This site asks a binder to solve two problems at once. Part of the surface is greasy, with an aromatic ring, isoleucines and prolines that need to be covered by nonpolar side chains. Around it runs a strongly acidic fringe of glutamates, which calls for positive charge, broken by an arginine that calls for the opposite. A side chain that suits one patch can be wrong a single helical turn away.

The target is a bacterial gamma-butyrobetaine hydroxylase-like N-terminal domain-containing protein, and the sequence used here may be only one domain of it.

Target sequence: MSNMPISIKKVSPGLLKAEWSDGFSATIKIEKLRSECPCADCREKENETGKFVMPTIKMGKNDLKSLQPVGNYAVNPTWGDGHDTGIYPWEFIRIIFENYKLSEDEIFEFEQKNKNKPDIPGLNVRSN

The binder is a 64-residue helical miniprotein that meets the target with its second and third helices.

Starting binder sequence: SPPGGSITAEDFAKVMEEAKNMSPRELFDYFLKYWRLARENGDELAMELARELLRVRIEKKKQQ

Here is the predicted structure of the unmutated complex.
């Protein structure tokens, strides 16, 4: 049985969708993938989330740049803030998607909040 | 090194009982242990245990 999704891609700003051969599919917020980073440094910080030091949150923390395969068993994301130390076994990826799966209504709400201007239906090239 | 061979239903139940008191960090370490065992030995029960440990971990993190 393949543990790797048959597709995994950004479907809109901040949303990642994955599909598996068993028919399961889900869309999650990309920030949830980042929050589940299993590298040693991120695991040390799990109980300290929200304790920011005054210099700033790095820009691009939740900006997923790439997914690099690690053998046939895992994936290594790279992020816009330069973070790249997380190795996610595909079984972990599947569980993340199962547990953070957004409903259709939640996807709609998220996409509406991330539009920053009135939309003219014929002018929205991203819908095309 | 992890034990050789296959885990039993008794092992599964014991680990799941222990998991109730594990931190998210411990739960991920236990996931890796049983995930590796499952892949090395083809142990389907170990893979299911590994998955359950991750579900416990995520649920605990959601309570924060």
């Amino acid at each position: 049985m393949s543990n790797m999704p048959i597709s995994i891609k950004k479907v809109s700003p901040g949303l990642l969708k994955a599909e598996w051969s068993d028919g399961f599919s889900a869309t999650i917020k990309i920030e949830k993938l980042r929050s589940e980073c299993p590298c040693a440094d991120c695991r040390e910080k799990e109980n300290e989330t929200g304790k920011f030091v005054m210099p700033t949150i790095k820009m691009g923390k939740n900006d997923l740049k790439s997914l690099q395969p690690v053998g046939n068993y895992a994936v290594n994301p790279t992020w816009g803030d330069g973070h790249d130390t997380g190795i996610y076994p595909w079984e972990f990826i599947r569980i993340i998607f199962e547990n953070y799966k957004l409903s259709e209504d939640e996807i709609f709400e998220f996409e509406q909040k991330n539009k920053n201007k009135p939309d003219i239906p014929g002018l929205n090239v991203r819908s095309n | 090194s992890p034990p050789g061979g296959s885990i039993t239903a008794e092992d599964f139940a014991k680990v799941m009982e222990e998991a109730k008191n594990m931190s998210p960090r411990e739960l991920f370490d236990y996931f890796l242990k049983y995930w590796r065992l499952a892949r090395e030995n083809g142990d389907e029960l170990a893979m299911e245990l590994a998955r359950e440990l991750l579900r416990v971990r995520i649920e605990k993190k959601k309570q924060q």

Structures and outcomes alike come from computation; no experiment has checked whether any edit shifts binding the way stated here.

In the starting design, helix 2 of the binder lays Phe28, Phe31 and Trp35 over the target's Pro38, Pro89 and Phe92. Helix 3 sets Leu54 and Ile58 against the target's Phe92, Ile95 and Ile96, while its basic residues reach the glutamates at the rim. This design is the first lead.

The first variant carries R57K. Arg57, on helix 3 of the binder, forms salt bridges with the target's Glu36 and Glu46. Summary for R57K and predicted binding to the target: direction, upward. Lys57 keeps both salt bridges, so the listed contacts don't explain the gain; they show only that lysine can do the same ionic job here. R57K is carried forward, and the design containing it becomes the current lead.

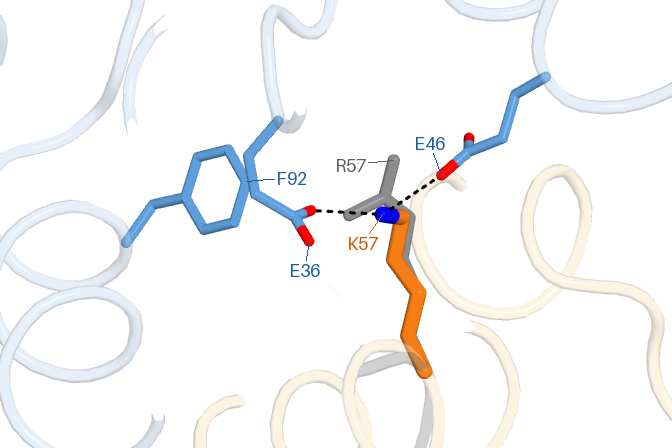
R57K on the binder, with the old side chain in gray, the new one in orange and the target's Glu36, Glu46 and Phe92 in blue. Here and below, any dashes link polar atoms that lie close in one sampled model; the text counts only contacts that most of the models share.

The next variant tests K61A, one turn further along helix 3. Lys61 hydrogen-bonds to the backbone of the target's Ser35, packs against Ser35 and Glu36, and forms salt bridges with Glu36 and Glu46. K61A against the target: strongly unfavorable, by prediction. Ala61 keeps only a marginal contact with Glu36. The likely reason is the loss of a positive charge and a hydrogen bond at an acidic spot, which a methyl group can't replace. The lead is unchanged.

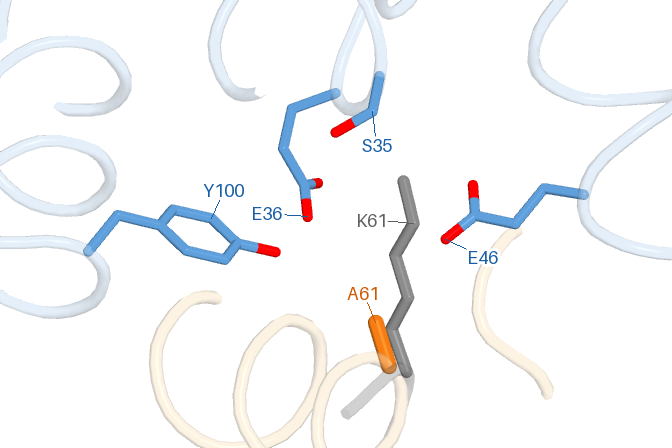
K61A on the binder, beside the target's Ser35, Glu36, Glu46 and Tyr100.

On helix 2, the edit D29E keeps the negative charge but lengthens the side chain. Asp29 forms a salt bridge with the target's Arg43. Scored against the current lead, the D29E variant is judged worse in predicted binding. Glu29 has no lasting contact with the target in the model. Since the charge is the same, the extra length probably fits this spot poorly. Asp29 stays in the lead.

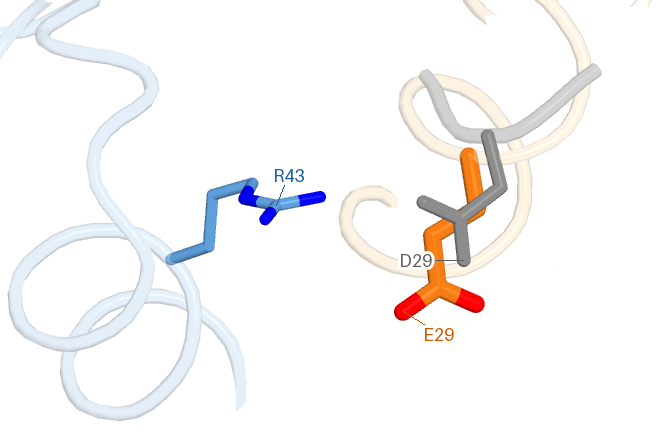
D29E on the binder, facing the target's Arg43.

Another variant combines D29Q with M47R. Asp29 again starts from its salt bridge with the target's Arg43, while Met47, on helix 3, packs on the target's Glu91. The double variant looks like a far worse binder than the current lead, in the model's estimate. Gln29 makes no stable contact, but Arg47 gains a salt bridge with Glu91. Nearby, the binder's Arg51 now pairs with the target's Glu98 yet sits close to the like-charged Arg94, and the binder's Arg39 loses its hydrogen bond to the target's Asn72. The new ionic contacts evidently don't make up for the rest, though the pair can't show which edit costs more. Neither is kept.

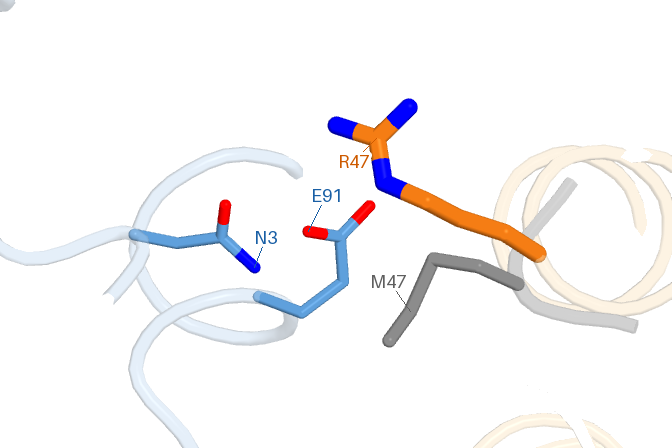
M47R on the binder, near the target's Asn3 and Glu91.

F28E puts a negative charge in place of an aromatic ring on helix 2. Phe28 packs on the target's Pro38, Arg43 and Phe92. With F28E, the binder's predicted hold on the target loosens. Glu28 still touches all three residues and adds a salt bridge with Arg43, but it also comes close to the target's Glu46, and Arg39's hydrogen bond to Asn72 disappears. A charged group is probably a poor trade for a ring beside proline and phenylalanine, even with an arginine in reach. The lead keeps Phe28.

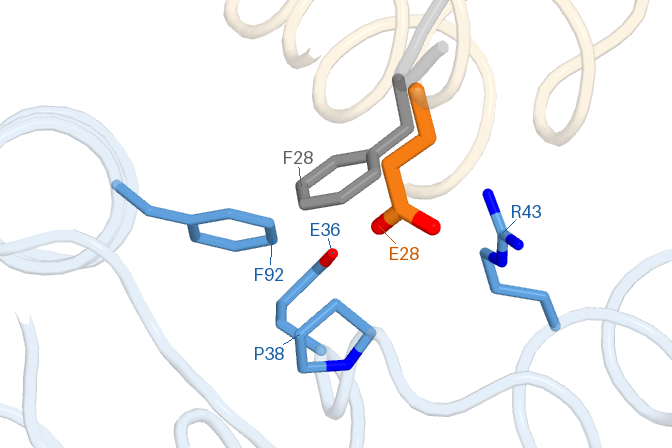
F28E on the binder, with the target's Glu36, Pro38, Arg43 and Phe92.

The same F28E edit returns together with K61N. Phe28 has the contacts just described, and Lys61 holds the Ser35 backbone and the two glutamates, Glu36 and Glu46. For F28E plus K61N, the predicted direction of binding is downward, and by a large margin. Glu28 keeps its salt bridge with Arg43 but no longer packs on Phe92. Asn61 retains a single hydrogen bond to Glu36, with neither salt bridge. Asparagine is shorter and uncharged, so it probably serves this acidic corner less well than lysine, though the drop belongs to both edits together. The lead stands.

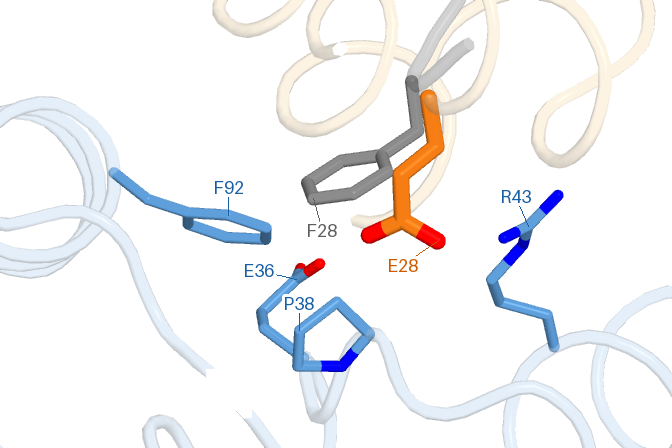
F28E on the binder in the variant that also carries K61N, with the target's Glu36, Pro38, Arg43 and Phe92.

L54F and K57Q are tried together on helix 3. Leu54 packs on the target's Phe92 and Ile95, and Lys57, introduced by the first edit, bridges to Glu36 and Glu46. L54F with K57Q, against the target: strongly unfavorable, as predicted. The model doesn't settle on a trustworthy placement for this variant, so there are no contacts from which to argue a cause. A larger ring at 54 and a lost charge at 57 are both candidates. Neither edit enters the lead.

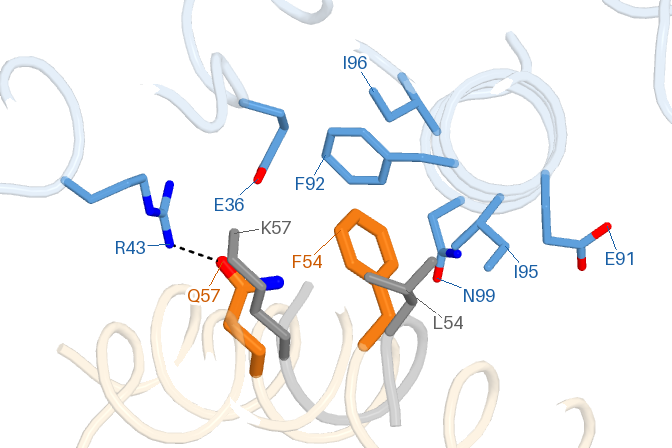
L54F and K57Q on the binder, with the target's Glu36, Arg43, Glu91, Phe92, Ile95, Ile96 and Asn99.

The next variant joins F31R on helix 2 with L54H on helix 3. Phe31 packs on the target's Pro89 and Phe92; Leu54 covers Phe92 and Ile95. Set against the current lead, the pair is judged far worse in predicted binding. Once more no reliable bound arrangement emerges. Both edits put polar groups where nonpolar ones had met a greasy surface, which is a plausible reason, but the two effects can't be separated. Phe31 and Leu54 remain.

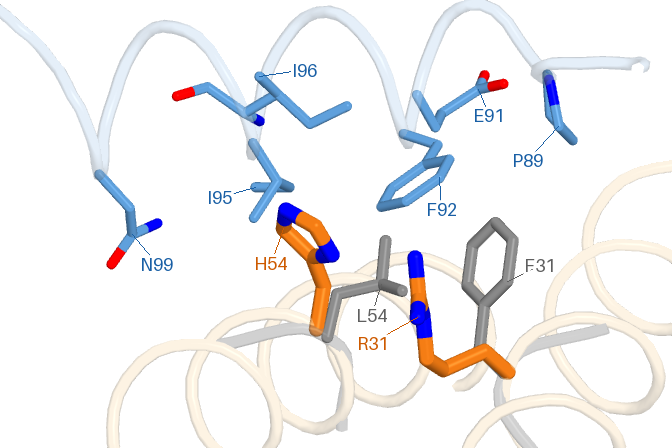
F31R and L54H on the binder, laid onto the earlier design's pose, with the target's Pro89, Glu91, Phe92, Ile95, Ile96 and Asn99.

R39M and R51F remove two arginines in one variant. Arg39, on helix 2, hydrogen-bonds to the target's Asn72 and packs on Tyr73. Arg51, on helix 3, packs on Ile95. This variant looks like a much worse binder than the current lead, according to the prediction. Its modelled placement is too uncertain to interpret, so the contacts can't say why. The binder does give up two positive charges next to a glutamate-rich surface, which may contribute. Both arginines stay.

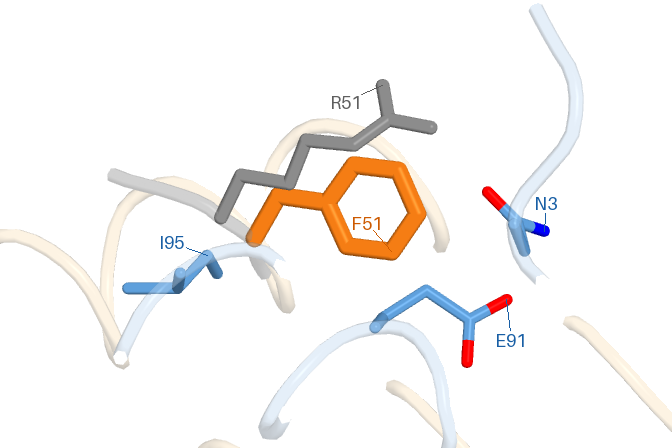
R51F on the binder, near the target's Asn3, Glu91 and Ile95.

On helix 2, F28W and W35H come as a pair. Phe28 packs on Pro38, Arg43 and Phe92; Trp35 packs on the target's Tyr73, Pro89 and Glu91 and hydrogen-bonds to Glu91. With F28W and W35H, the predicted hold on the target loosens. Trp28 keeps all of Phe28's contacts and adds Pro89. His35, however, loses both Tyr73 and the hydrogen bond to Glu91, and Arg39 drops its bond to Asn72, while Arg51 picks up a salt bridge with Glu91. The smaller ring at 35 probably covers less of the surface, but this pair alone doesn't settle how F28W behaves. The lead is unchanged.

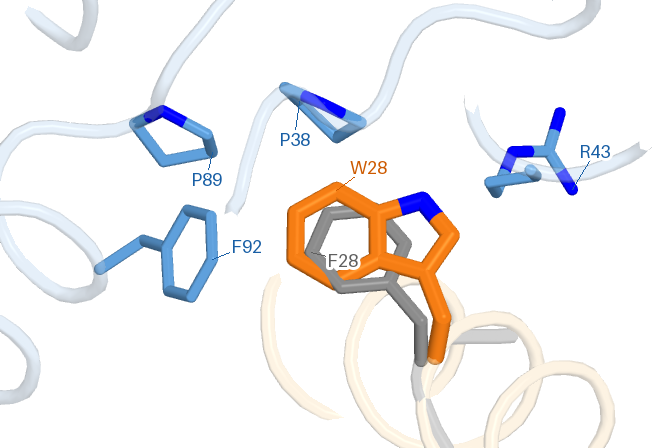
F28W on the binder in the variant that also carries W35H, with the target's Pro38, Arg43, Pro89 and Phe92.

L54K tests a long, charged side chain at the helix 3 position where Leu54 packs on Phe92 and Ile95. Summary for L54K and predicted binding: direction, downward, and steeply. The model gives no dependable pose, so the new contacts are unknown. A positive charge facing a phenylalanine and an isoleucine is the likeliest problem. Leu54 remains in the lead.

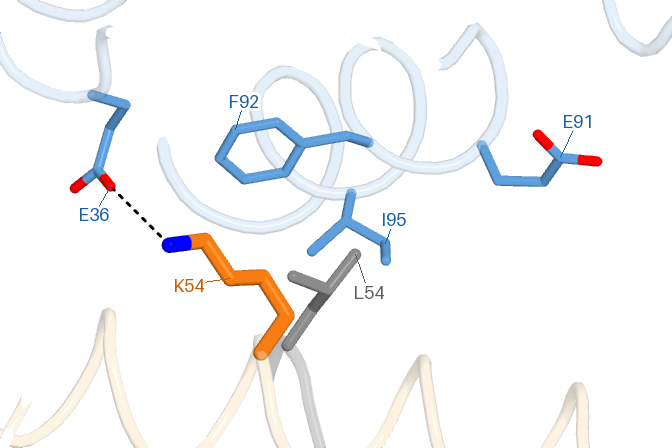
L54K on the binder, with the target's Glu36, Glu91, Phe92 and Ile95.

M47I swaps one nonpolar side chain for another on helix 3. Met47 packs on the target's Glu91. M47I against the target: strongly unfavorable, in the prediction. Ile47 still packs on Glu91, but around it Trp35 loses its hydrogen bond to Glu91 and Arg39 its bond to Asn72, even as Arg51 gains a salt bridge with Glu91. The branched side chain may disturb its neighbors more than its own contact, though the contact changes look modest for so large a drop. Met47 is retained.

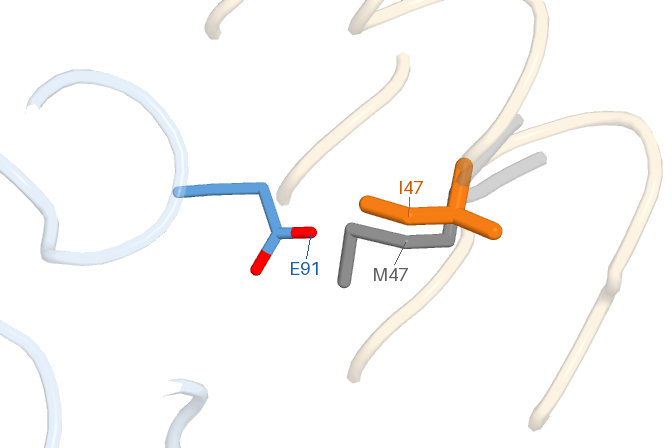
M47I on the binder, against the target's Glu91.

L54T returns to position 54 with a smaller, more polar side chain. As before, Leu54 packs on Phe92 and Ile95. Scored against the current lead, the L54T variant is judged worse in predicted binding. Thr54 touches the same two residues, so the contact list alone doesn't account for the loss. Its hydroxyl group is probably less at home than a purely nonpolar side chain against this surface. The lead doesn't change.

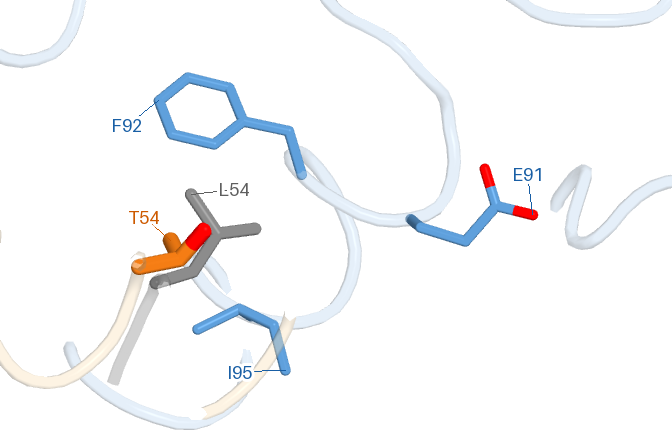
L54T on the binder, with the target's Glu91, Phe92 and Ile95.

I58V trims one carbon from a helix 3 residue. Ile58 packs on the target's Ile95, Ile96, Asn99 and Tyr100. The I58V variant looks like a far worse binder than the current lead, on the computed ranking. Val58 keeps Asn99 and Tyr100 but loses both isoleucines. Arg51 also leaves Ile95, and Arg39 loses its bond to Asn72, while Lys62 gains contact with Asn99. The shorter side chain probably no longer fills the greasy space beside the isoleucines. Ile58 stays.

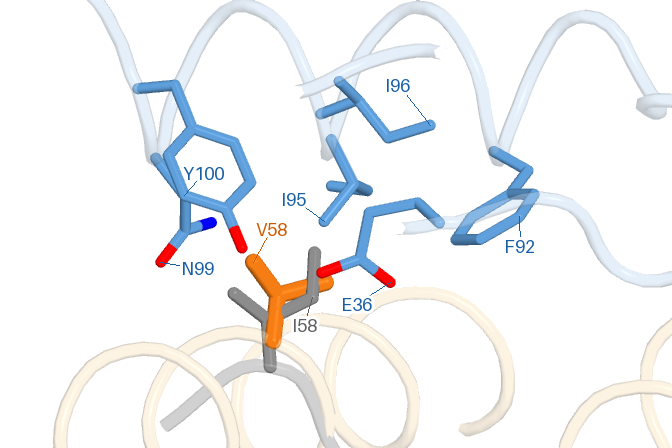
I58V on the binder, with the target's Glu36, Phe92, Ile95, Ile96, Asn99 and Tyr100.

W35Y replaces one aromatic residue with a smaller one on helix 2. Trp35 covers Tyr73, Pro89 and Glu91, with a hydrogen bond to Glu91. With W35Y, the predicted hold on the target loosens considerably. Tyr35 keeps Pro89 and Glu91 but loses Tyr73 and the hydrogen bond, and Arg51's new salt bridge with Glu91 doesn't compensate. The likely reason is tryptophan's greater reach across this surface. Trp35 is kept.

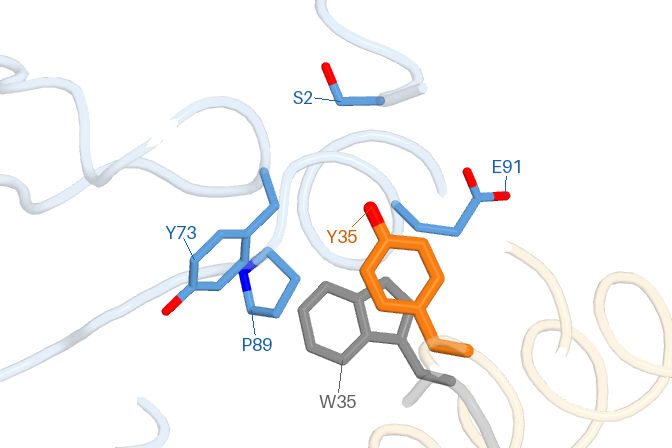
W35Y on the binder, with the target's Ser2, Tyr73, Pro89 and Glu91.

Another pair enlarges one side chain and shrinks another: F28W on helix 2 and L54A on helix 3. Phe28 packs on Pro38, Arg43 and Phe92, and Leu54 on Phe92 and Ile95. Summary for F28W plus L54A and predicted binding: direction, upward. Trp28 keeps Pro38 and Phe92, leaves Arg43 and gains Pro89. Ala54 still touches Phe92 and Ile95, while Lys61 loses its salt bridge with Glu36. A larger ring and a small nonpolar residue may share the greasy patch well, but no variant separates the two edits, so the credit belongs to the pair. Both are carried forward, and this design becomes the current lead.

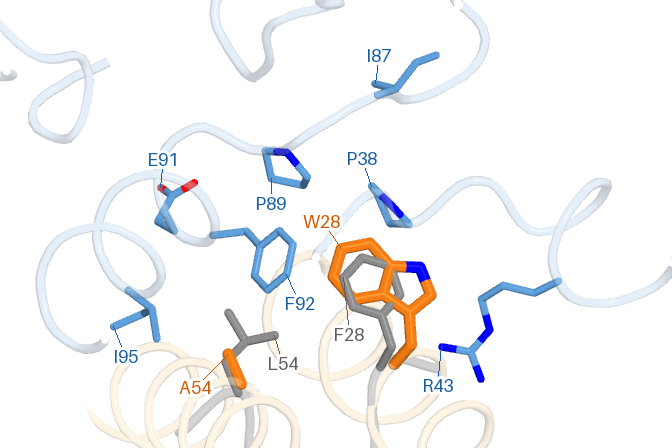
F28W and L54A on the binder, with the target's Pro38, Arg43, Ile87, Pro89, Glu91, Phe92 and Ile95.

P24Y works at the edge of the interface, on helix 2, where Pro24 has no lasting contact with the target. P24Y against the target: no clear effect is predicted. Tyr24 packs on the target's Glu46 and Asn47, and its backbone hydrogen-bonds to Asn47. New contacts at this margin evidently add little, or are offset by something the contact list doesn't show. The lead keeps Pro24.

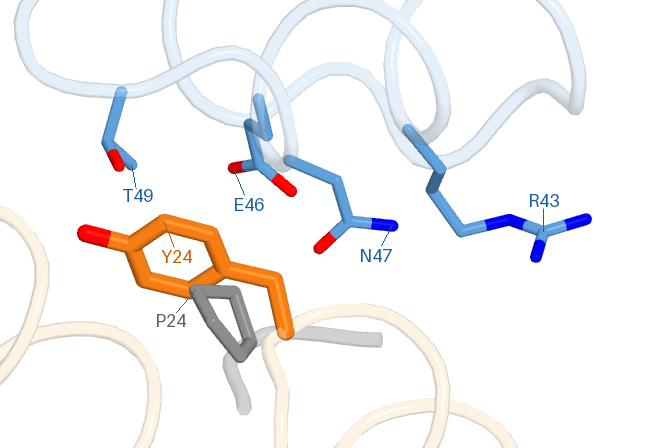
P24Y on the binder, with the target's Arg43, Glu46, Asn47 and Thr49.

R25N and K61R are tried together. Arg25, on helix 2, makes only glancing contact with the target's Arg43 and Glu44. In the current lead, Lys61 hydrogen-bonds to the Ser35 backbone and packs on Ser35. Scored against that lead, the variant is judged roughly equivalent in predicted binding. Asn25 packs on Arg43, hydrogen-bonds to its backbone and also bonds to Asn47. Arg61 keeps the Ser35 hydrogen bond and adds salt bridges with Glu36 and Glu46. These gains bring no visible net benefit, and the contacts don't say why. The lead stays as it is.

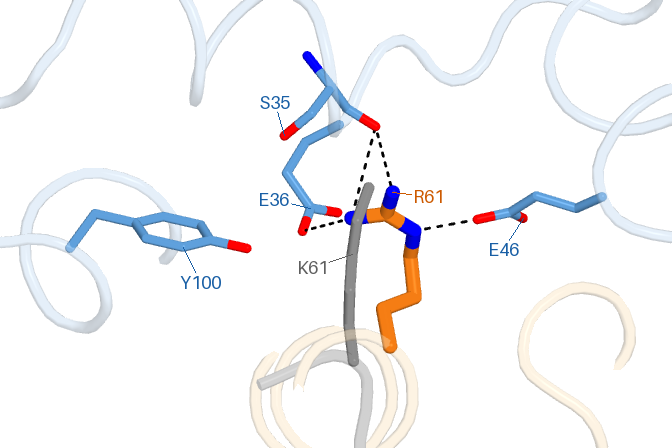
K61R on the binder in the variant that also carries R25N, with the target's Ser35, Glu36, Glu46 and Tyr100.

The best design overall is therefore the one carrying R57K, F28W and L54A. It is predicted to bind far better than the starting design, and its modelled interface is confident.

Final binder sequence: SPPGGSITAEDFAKVMEEAKNMSPRELWDYFLKYWRLARENGDELAMELARELARVKIEKKKQQ

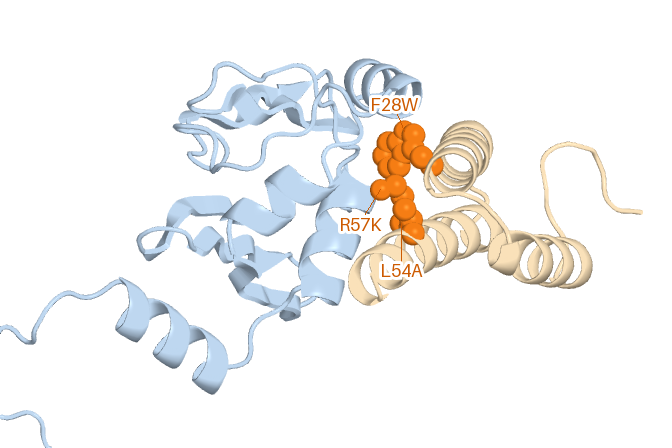
The whole final complex, with the target in pale blue, the binder in pale orange and the side chains that differ from the start as orange spheres.

For this target, the predictions favor a binder with a nonpolar center and a basic rim. On helix 2, position 28 wants an aromatic side chain: glutamate is unfavorable there even with a salt bridge to the target's Arg43, and tryptophan appears in the best design, though only alongside L54A. Position 35 favors tryptophan, since tyrosine alone costs a good deal and histidine does poorly in a pair. Phe31 covers Pro89 and Phe92 and looks worth keeping, although its only replacement, arginine, was tested together with L54H.

On helix 3, position 54 favors a nonpolar residue that isn't too bulky. Lysine and threonine are each unfavorable alone, phenylalanine and histidine fail in company, and alanine succeeds only beside Trp28. Ile58 should keep its full size against Ile95 and Ile96, and Met47 is best left alone, as even isoleucine is predicted to cost heavily.

At the acidic rim, position 61 wants a long basic side chain. Alanine is strongly unfavorable, asparagine fares badly in a pair, and arginine is about level with lysine when R25N comes with it. Lysine is favored at 57 over arginine, for reasons the contacts don't reveal. Asp29 is the exception to the basic rule: it answers the target's Arg43, and glutamate is no substitute. Arg39 and Arg51 are safer kept, though they were changed only together. Arg55 and Lys62 also reach the target, at Glu98 and Tyr100 among others, but remain untested.

What to avoid is charge over the greasy center, trimmed side chains at 35 and 58, and the assumption that any added contact helps. Several variants gain salt bridges or hydrogen bonds and are still predicted to bind no better, or worse.